Shaping a nanobody against dihydrodipicolinate reductase

A surface rich in carboxylates is costly to cover, because each buried charge gives up water and needs a new partner. This site on dihydrodipicolinate reductase from Roseobacteraceae posed that problem, with arginines, leucines and exposed backbone mixed in among its acids. All structures and outcomes described here were computed, and none was measured.

The target sequence was: MPKTLFSTTLALMLLTTSALAQDFDRIDSEPEFRALALDKTLYLGDTQVTVHDKGAMTVVFKGKEITGTWQWEDGFFCRILKSYSTKADCQLWEYDGTDFRIARDKGNGQAFVYTVQPE

The starting nanobody was: QVQLVESGGALVQPGGSLRLSCAASGFTISSNNVRWYRQAPGKEREWVAGIRSHGGTTSYEDSVKGRFTISRDDARNTVYLQMNSLKPEDTAVYYCAKRSEESRINTETYWGQGTQVTVSS

Computed backbone of the complex, before any changes:
């Protein structure tokens, strides 16, 4: 019986592994963060986040507006939501050319994708 | 080996124009985000402009908007910075850079050697 050529299908599967790693890229400085994100309303379901100049931000959650403060520290967006906590959450922010991915706890925590358009 | 080589820096008069090049090897410009930084004497290195892999979206620091244009030539694997209406405060060493793809949290960056731009009358 002739040997079948079996290797072609497996080779194609190995070539696809790296494409997804490059969609989101970290925002690594405050000037870049301001250029990309400042004064844009970002959406995650019914939650809205807007980062303003001069260290101000607003969050709308279930129709209620929450105010906060932010600063850029060592490559992280660090914010306090006044009615929620006195403790800062320092977040890793990434951008893919359209949307933002935001990970809590300096990137070690839960990550969510925010869009610049309502869903 | 990832390598970035900047060229095109020169002495120019205020109001002049200059085009910088960043020749890349060991990675593909079309699949990577590339950024320009600059460092003036006695100052920290600062972000100037970026161009993204997908869609080619560009972004600029406020003080260079409307004067600088980042672009790329995928066939030559090269990123450019066109600098118009140059000012003395644009005097700096200009670096192109790419981040490592292997960590979201690590701040590792591959840097070029830099090219000197001097704007002086």
């Amino acid at each position: 019986m002739p040997k079948t050529l079996f290797s072609t299908t497996l080779a194609l599967m190995l070539l696809t592994t790296s494409a997804l790693a490059q969609d989101f890229d970290r925002i690594d400085s405050e000037p870049e963060f301001r250029a990309l994100a400042l004064d844009k309303t970002l959406y995650l379901g019914d939650t809205q986040v807007t980062v303003h100049d001069k260290g101000a931000m607003t969050v709308v959650f279930k129709g209620k507006e929450i105010t906060g403060t932010w600063q850029w520290e060592d490559g992280f967006f660090c914010r306090i939501l006044k009615s929620y906590s006195t403790k800062a959450d320092c977040q890793l922010w990434e951008y893919d050319g359209t949307d933002f991915r935001i990970a809590r706890d300096k990137g070690n925590g839960q990550a969510f994708v925010y869009t610049v358009q309502p869903e | 080996q990832v390598q970035l080589v900047e060229s095109g820096g020169a002495l120019v008069q205020p109001g002049g124009s200059l085009r910088l090049s960043c020749a890349a090897s060991g990675f593909t410009i079309s699949s990577n985000n590339v950024r320009w930084y600059r460092q003036a004497p006695g100052k920290e290195r600062e972000w100037v402009a970026g161009i993204r892999s997908h869609g080619g979206t560009t972004s600029y620091e406020d003080s260079v908007k409307g004067r600088f244009t980042i672009s790329r030539d995928d066939a030559r694997n090269t990123v450019y910075l066109q600098m118009n209406s140059l000012k003395p405060e644009d005097t700096a060493v200009y670096y192109c850079a790419k981040r490592s793809e292997e960590s979201r949290i690590n701040t590792e960056t591959y840097w070029g050697q830099g090219t000197q731009v001097t704007v002086s009358s």

Numbering ran sequentially along each chain, without an antibody scheme. Each candidate was made from, and compared with, the best design so far, called the working design. At the start, the binder's R35 in CDR1 formed salt bridges with target D25 and E32, while its framework W47 lay against target P31, E32 and A35.

The first candidate, T57Y in CDR2 with I105V in CDR3, scored far below the start. Binder T57 had grazed target G97, and I105 had rested on target L92 and G107. No reliable complex was predicted, so the effects of adding a ring and trimming the isoleucine could not be separated.

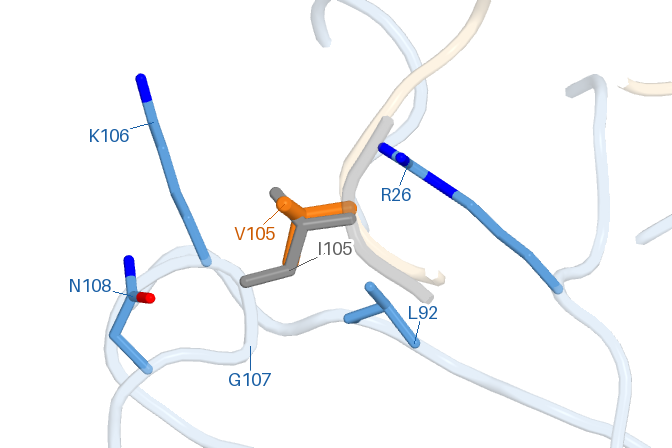
I105V is shown near target R26, L92 and G107, with the old side chain gray, the new one orange and target residues blue. Only one of the repeated predictions is pictured each time, with dashes for its possible hydrogen bonds; the text counts only contacts that most of the models share.

Combining S59F in CDR2 with N106W in CDR3 gave a score far below the working design. The original side chains had only brushed target L36 and R26, respectively. Large rings may have lacked room there, but the predicted placement was too uncertain to tell.

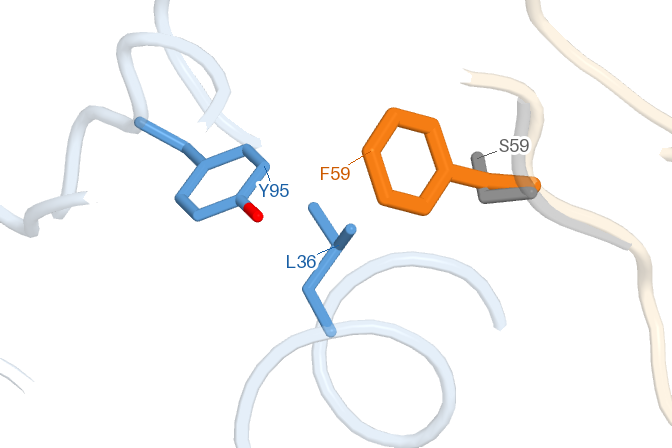
S59F appears beside target L36 and Y95, with the variant laid onto the earlier design's pose.

H54K in CDR2 with E101N in CDR3 scored above the working design, and both changes were kept. Histidine had lightly touched target D23, and lysine reached toward D96 too, while binder position 101 had no lasting contact either way. Both changes made the binder more positive, which plausibly suited this acidic surface.

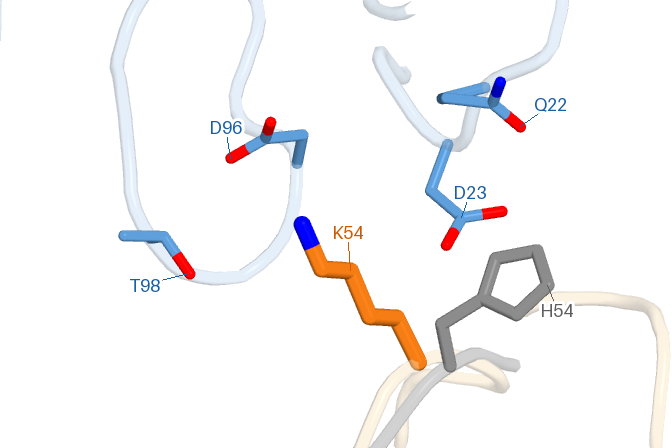
H54K is shown with target Q22, D23, D96 and T98.

The CDR2 pair R52E and S59T scored far below the working design. Binder R52 had hydrogen-bonded to the backbone of target D23 and Y95. Glutamate lost those bonds and brought negative charge close to target D25 and E32. That repulsion probably outweighed the threonine's new packing against target L36.

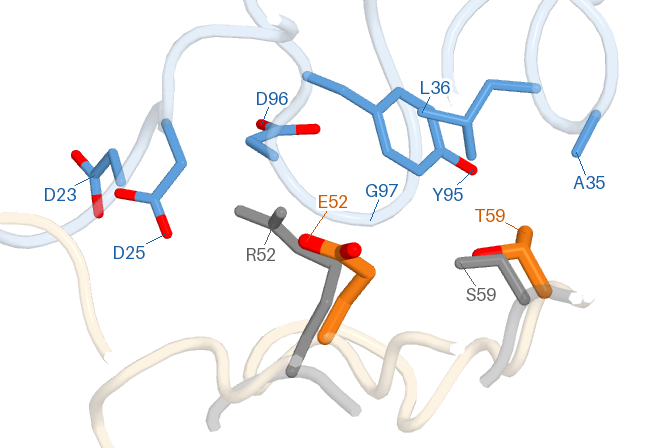
R52E and S59T are shown among target D23, D25, L36 and Y95.

With R35K in CDR1 and R104H in CDR3, the score fell below that of the working design. Lysine preserved the salt bridges to target D25 and E32. Histidine, however, made no steady contact where arginine had paired with target E94 and bonded to the G107 backbone. The contacts pointed toward position 104, although neither change was tested alone.

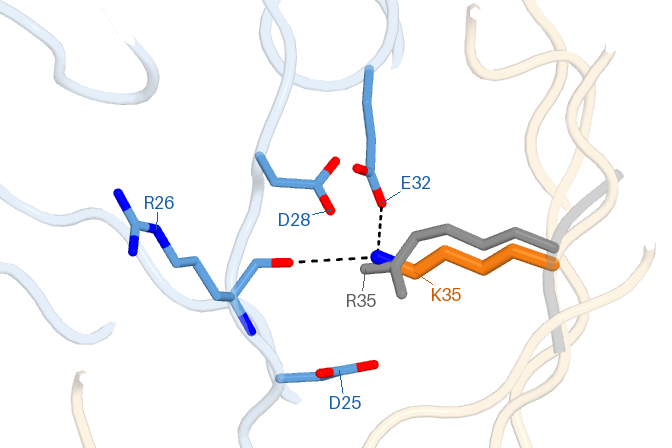
R35K is shown with target D25, R26, D28 and E32.

R52S with I105S scored about level with the working design and was not kept. The serines gave up the arginine's backbone bonds and the isoleucine's packing on target L92 and G107. Meanwhile, binder K54 and T57 settled against target D96 and G97, which may have compensated.

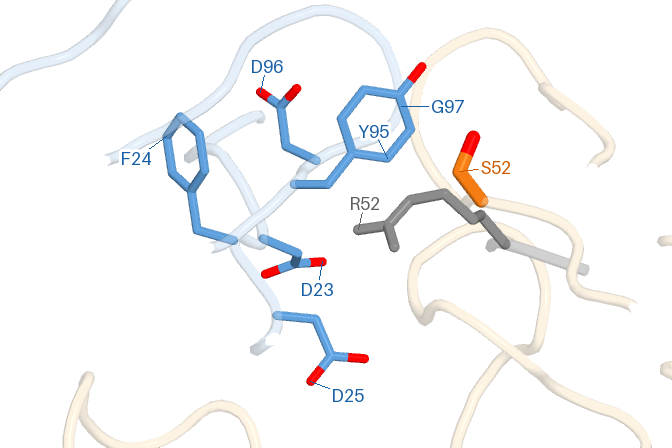
R52S appears near target D23, Y95, D96 and G97.

A candidate carrying R35W and R104N scored far below the working design and could not be placed reliably on the target. Both arginines had formed salt bridges, R35 with target D25 and E32, and R104 with target E94. Removing these charges while inserting a bulky indole was a likely cause.

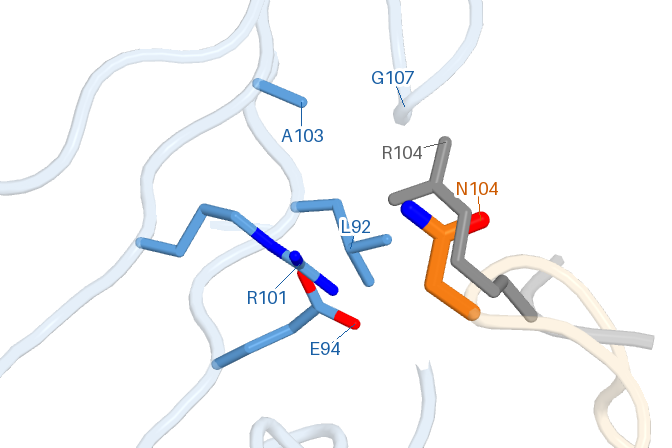
R104N is shown near target L92, E94, R101 and G107.

The adjacent changes R104I and I105F scored far below the working design. The new isoleucine lay against target L92 and E94 but could not offset the acid's charge. Phenylalanine still met target G107, yet its position lost the contact with L92 and the backbone bond to R26. Nonpolar packing apparently did not repay these polar losses.

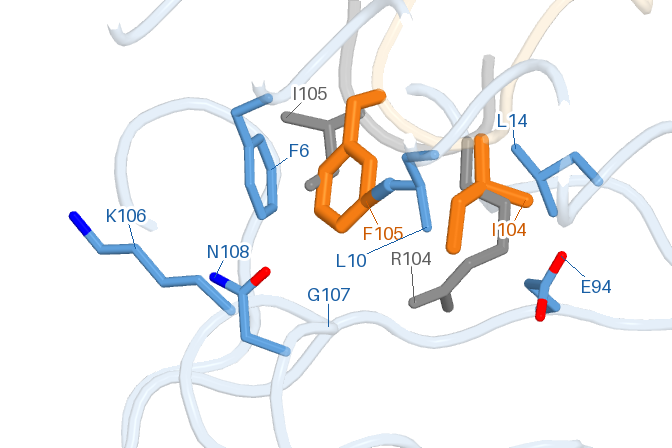
R104I and I105F appear with target E94, K106, G107 and N108, with the old binder laid onto the new pose.

S53H in CDR2 and T109Y in CDR3 together scored above the working design and were carried forward. Histidine hydrogen-bonded to target D23, which serine had hardly reached. Tyrosine bonded to and leaned on target D28 from a previously idle position. Both longer side chains thus supplied partners for acids, though binder R52 also gained salt bridges to target D25 and E32, and any of these could have helped.

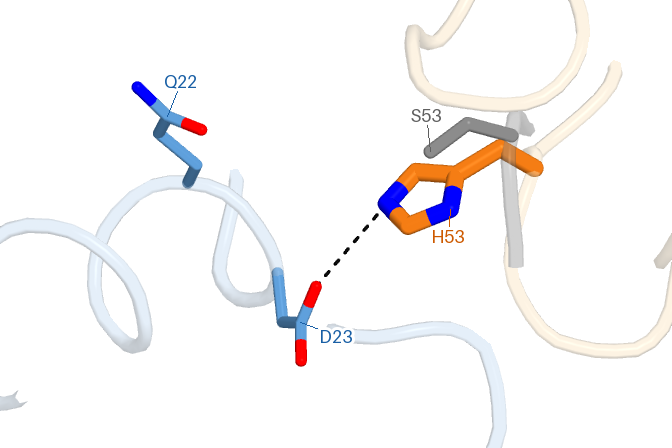
S53H is shown beside target Q22 and D23.

Pairing N33R in CDR1 with S59I put the score far below the working design. Arginine replaced a hydrogen bond to target D25 with salt bridges to D25 and E32, and isoleucine extended the packing from target L36 to A35. However, binder R52 lost its bridges to those same acids, suggesting that the arginines competed for partners.

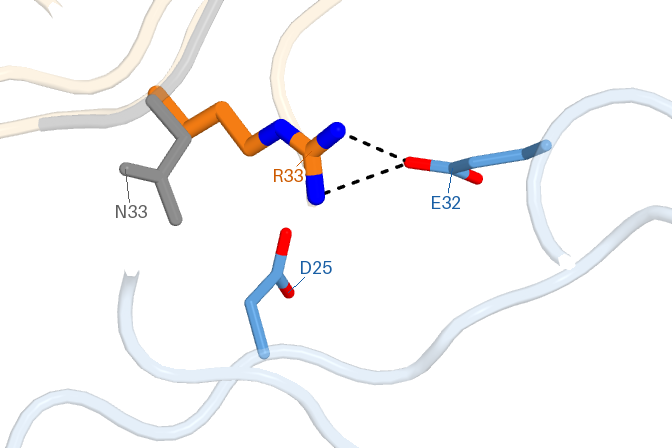
N33R is shown with target D25 and E32.

R52K with R104M scored below the working design. Lysine held the salt bridge to target D25 but lost the one to E32, along with the bonds to the target backbone. Methionine still lay against target E94, with no charge to offer it. Either loss could have mattered.

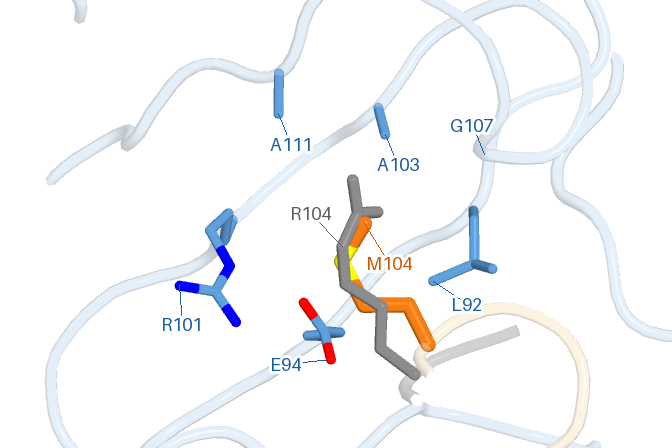
R104M appears among target L92, E94, R101 and G107.

R52W with S59I scored roughly even with the working design, which stayed in place. Tryptophan surrendered the salt bridges but spread over target E32, L36 and Y95 through G97, keeping a bond to the Y95 backbone. Broad packing seemed able to stand in for charge. Isoleucine again touched target A35 and L36, and its tolerance here cast more suspicion on N33R in the earlier pair.

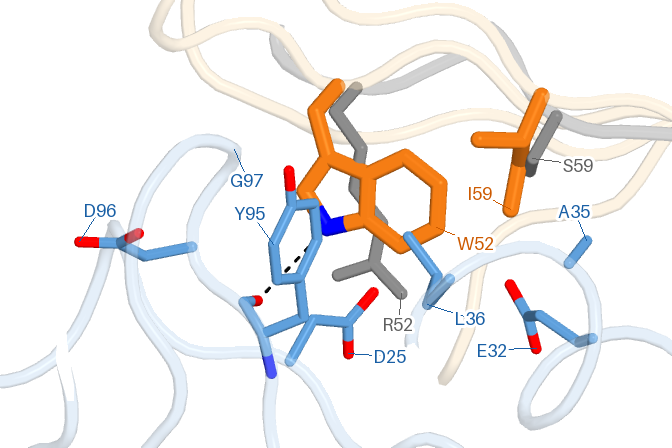
R52W and S59I are shown with target E32, A35, L36 and Y95.

For R52K with R104S, the score about matched the working design, and neither change was adopted. Lysine again paired with target D25, while serine hydrogen-bonded to target E94 and touched L92. This candidate differed from the methionine version only at position 104, suggesting that a polar partner for E94 served better than a nonpolar one, even without a charge.

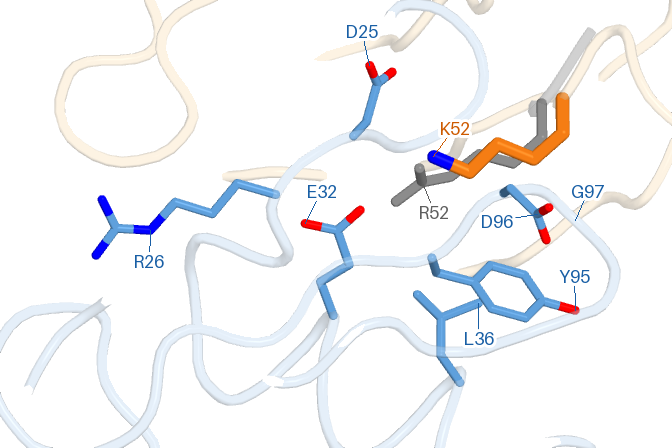
R52K is shown near target D25, E32, Y95 and G97.

The CDR3 changes I105R and T107Y scored below the working design. Arginine lost the isoleucine's packing on target L92 and G107 and merely skimmed R26 and N108. Tyrosine exchanged the threonine's hydrogen bond with target D28 for one with R26, apparently too little to make up the difference.

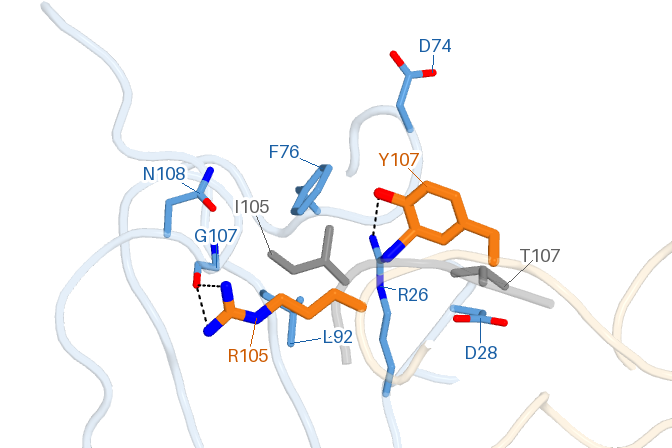
I105R and T107Y appear with target R26, D28, L92 and G107.

R52Y, joined by R99N in CDR3, scored above the working design, and both changes were retained. Tyrosine hydrogen-bonded to target E32 and set its ring against L36, Y95 and G97. Asparagine stayed against target D25 without the former salt bridge. Binder N33, H53 and K54 also gained bonds to the target backbone, so a closer fit may have outweighed the loss of two positive charges.

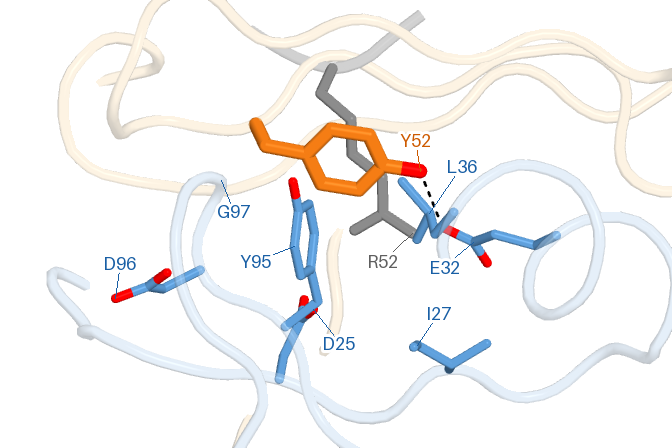
R52Y is shown among target E32, L36, Y95 and G97.

N101K with E108K, both in CDR3, scored about the same as the working design and was set aside. Binder N101 had by now formed a hydrogen bond with target Q22, which lysine only brushed, and position 108 remained unengaged. Extra positive charge without an acidic partner brought no evident benefit.

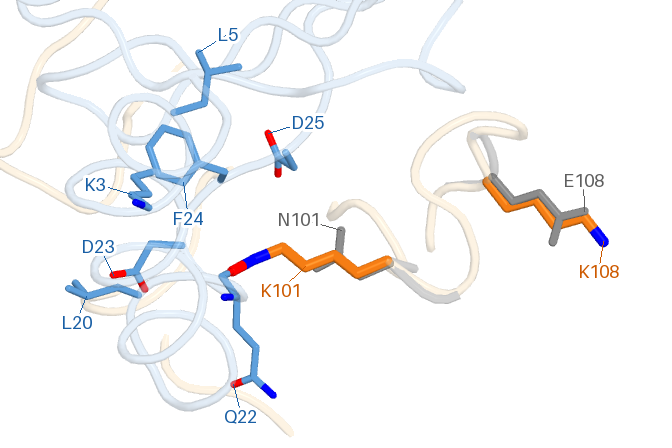
N101K and E108K are shown with target Q22, D23 and D25.

Introducing E102Y and E108Y in CDR3 left the score essentially level, and the working design stood. Neither the glutamates nor the tyrosines held any steady contact with the target, which was consistent with the result.

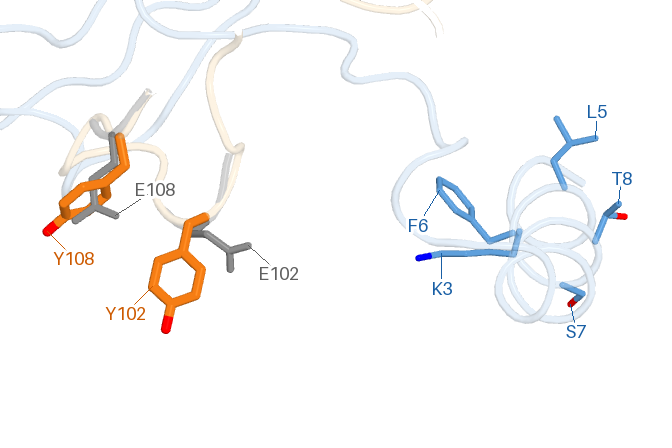
E102Y and E108Y appear with target K3, L5 and F6.

K54E with R104F scored far below the working design. Binder K54 had come to form salt bridges with target D23 and D96, and glutamate confronted both with like charge, although the backbone bond to D96 survived. Phenylalanine only grazed target L92 and E94 and lost the arginine's bond to G107. Both changes probably contributed.

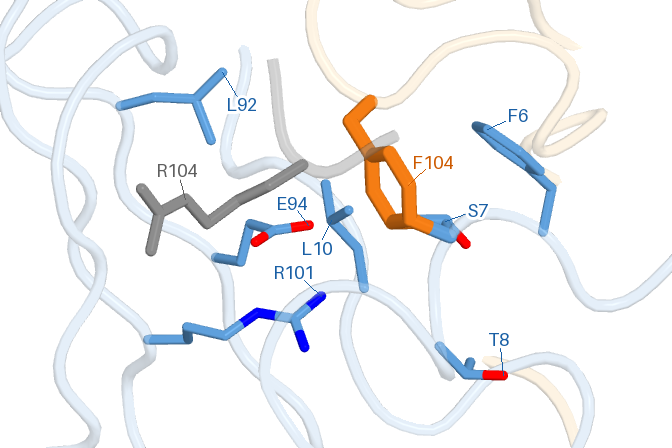
R104F is shown near target L92, E94 and R101.

T57S, together with S100T in CDR3, scored on a par with the working design and was not retained. Serine kept the hydrogen bond to the target's G97 backbone but lost the packing on Y95 and G97, suggesting that the threonine methyl added little. Binder position 100 had no regular partner in either form.

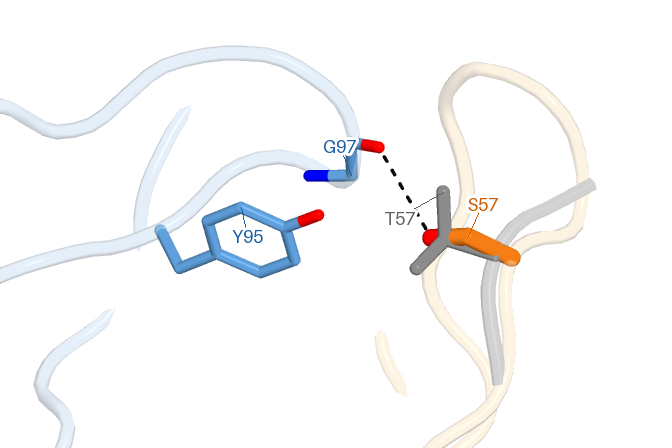
T57S is shown beside target Y95 and G97.

The best design overall carried R52Y, S53H, H54K, R99N, E101N and T109Y. It scored far above the start, and its interface was predicted with confidence.

Its sequence was: QVQLVESGGALVQPGGSLRLSCAASGFTISSNNVRWYRQAPGKEREWVAGIYHKGGTTSYEDSVKGRFTISRDDARNTVYLQMNSLKPEDTAVYYCAKNSNESRINTEYYWGQGTQVTVSS

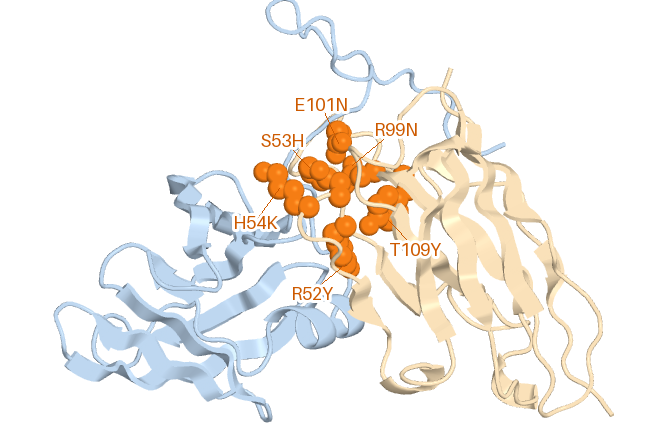
The whole final complex is shown with the target pale blue, the binder pale orange and the side chains that differ from the start as orange spheres.

Because changes came in pairs, preferences at single positions remained largely inferences. The predictions favored a binder that gave the target's acids well-placed partners: R35 for target D25 and E32, K54 for target D23 and D96, and the hydrogen-bonding N33 and H53 beside target D25 and D23. Aromatic side chains covered the target's helix, with binder W47 on P31 and A35, and binder Y52 on L36 while bonding to E32. A small hydroxyl side chain at binder 57 suited the target's G97 backbone. In CDR3, position 104 did best with a polar group that reached target E94, whether arginine or serine, while I105 supplied packing on target G107 that was not always essential.

The predictions disfavored candidates with acids at binder 52 or 54, an additional arginine at 33, a replacement for R35, or nonpolar side chains at 104. Large rings at 57, 59 or 105 also accompanied much poorer predicted binding. Charge and bulk were favored only where the target offered a matching partner.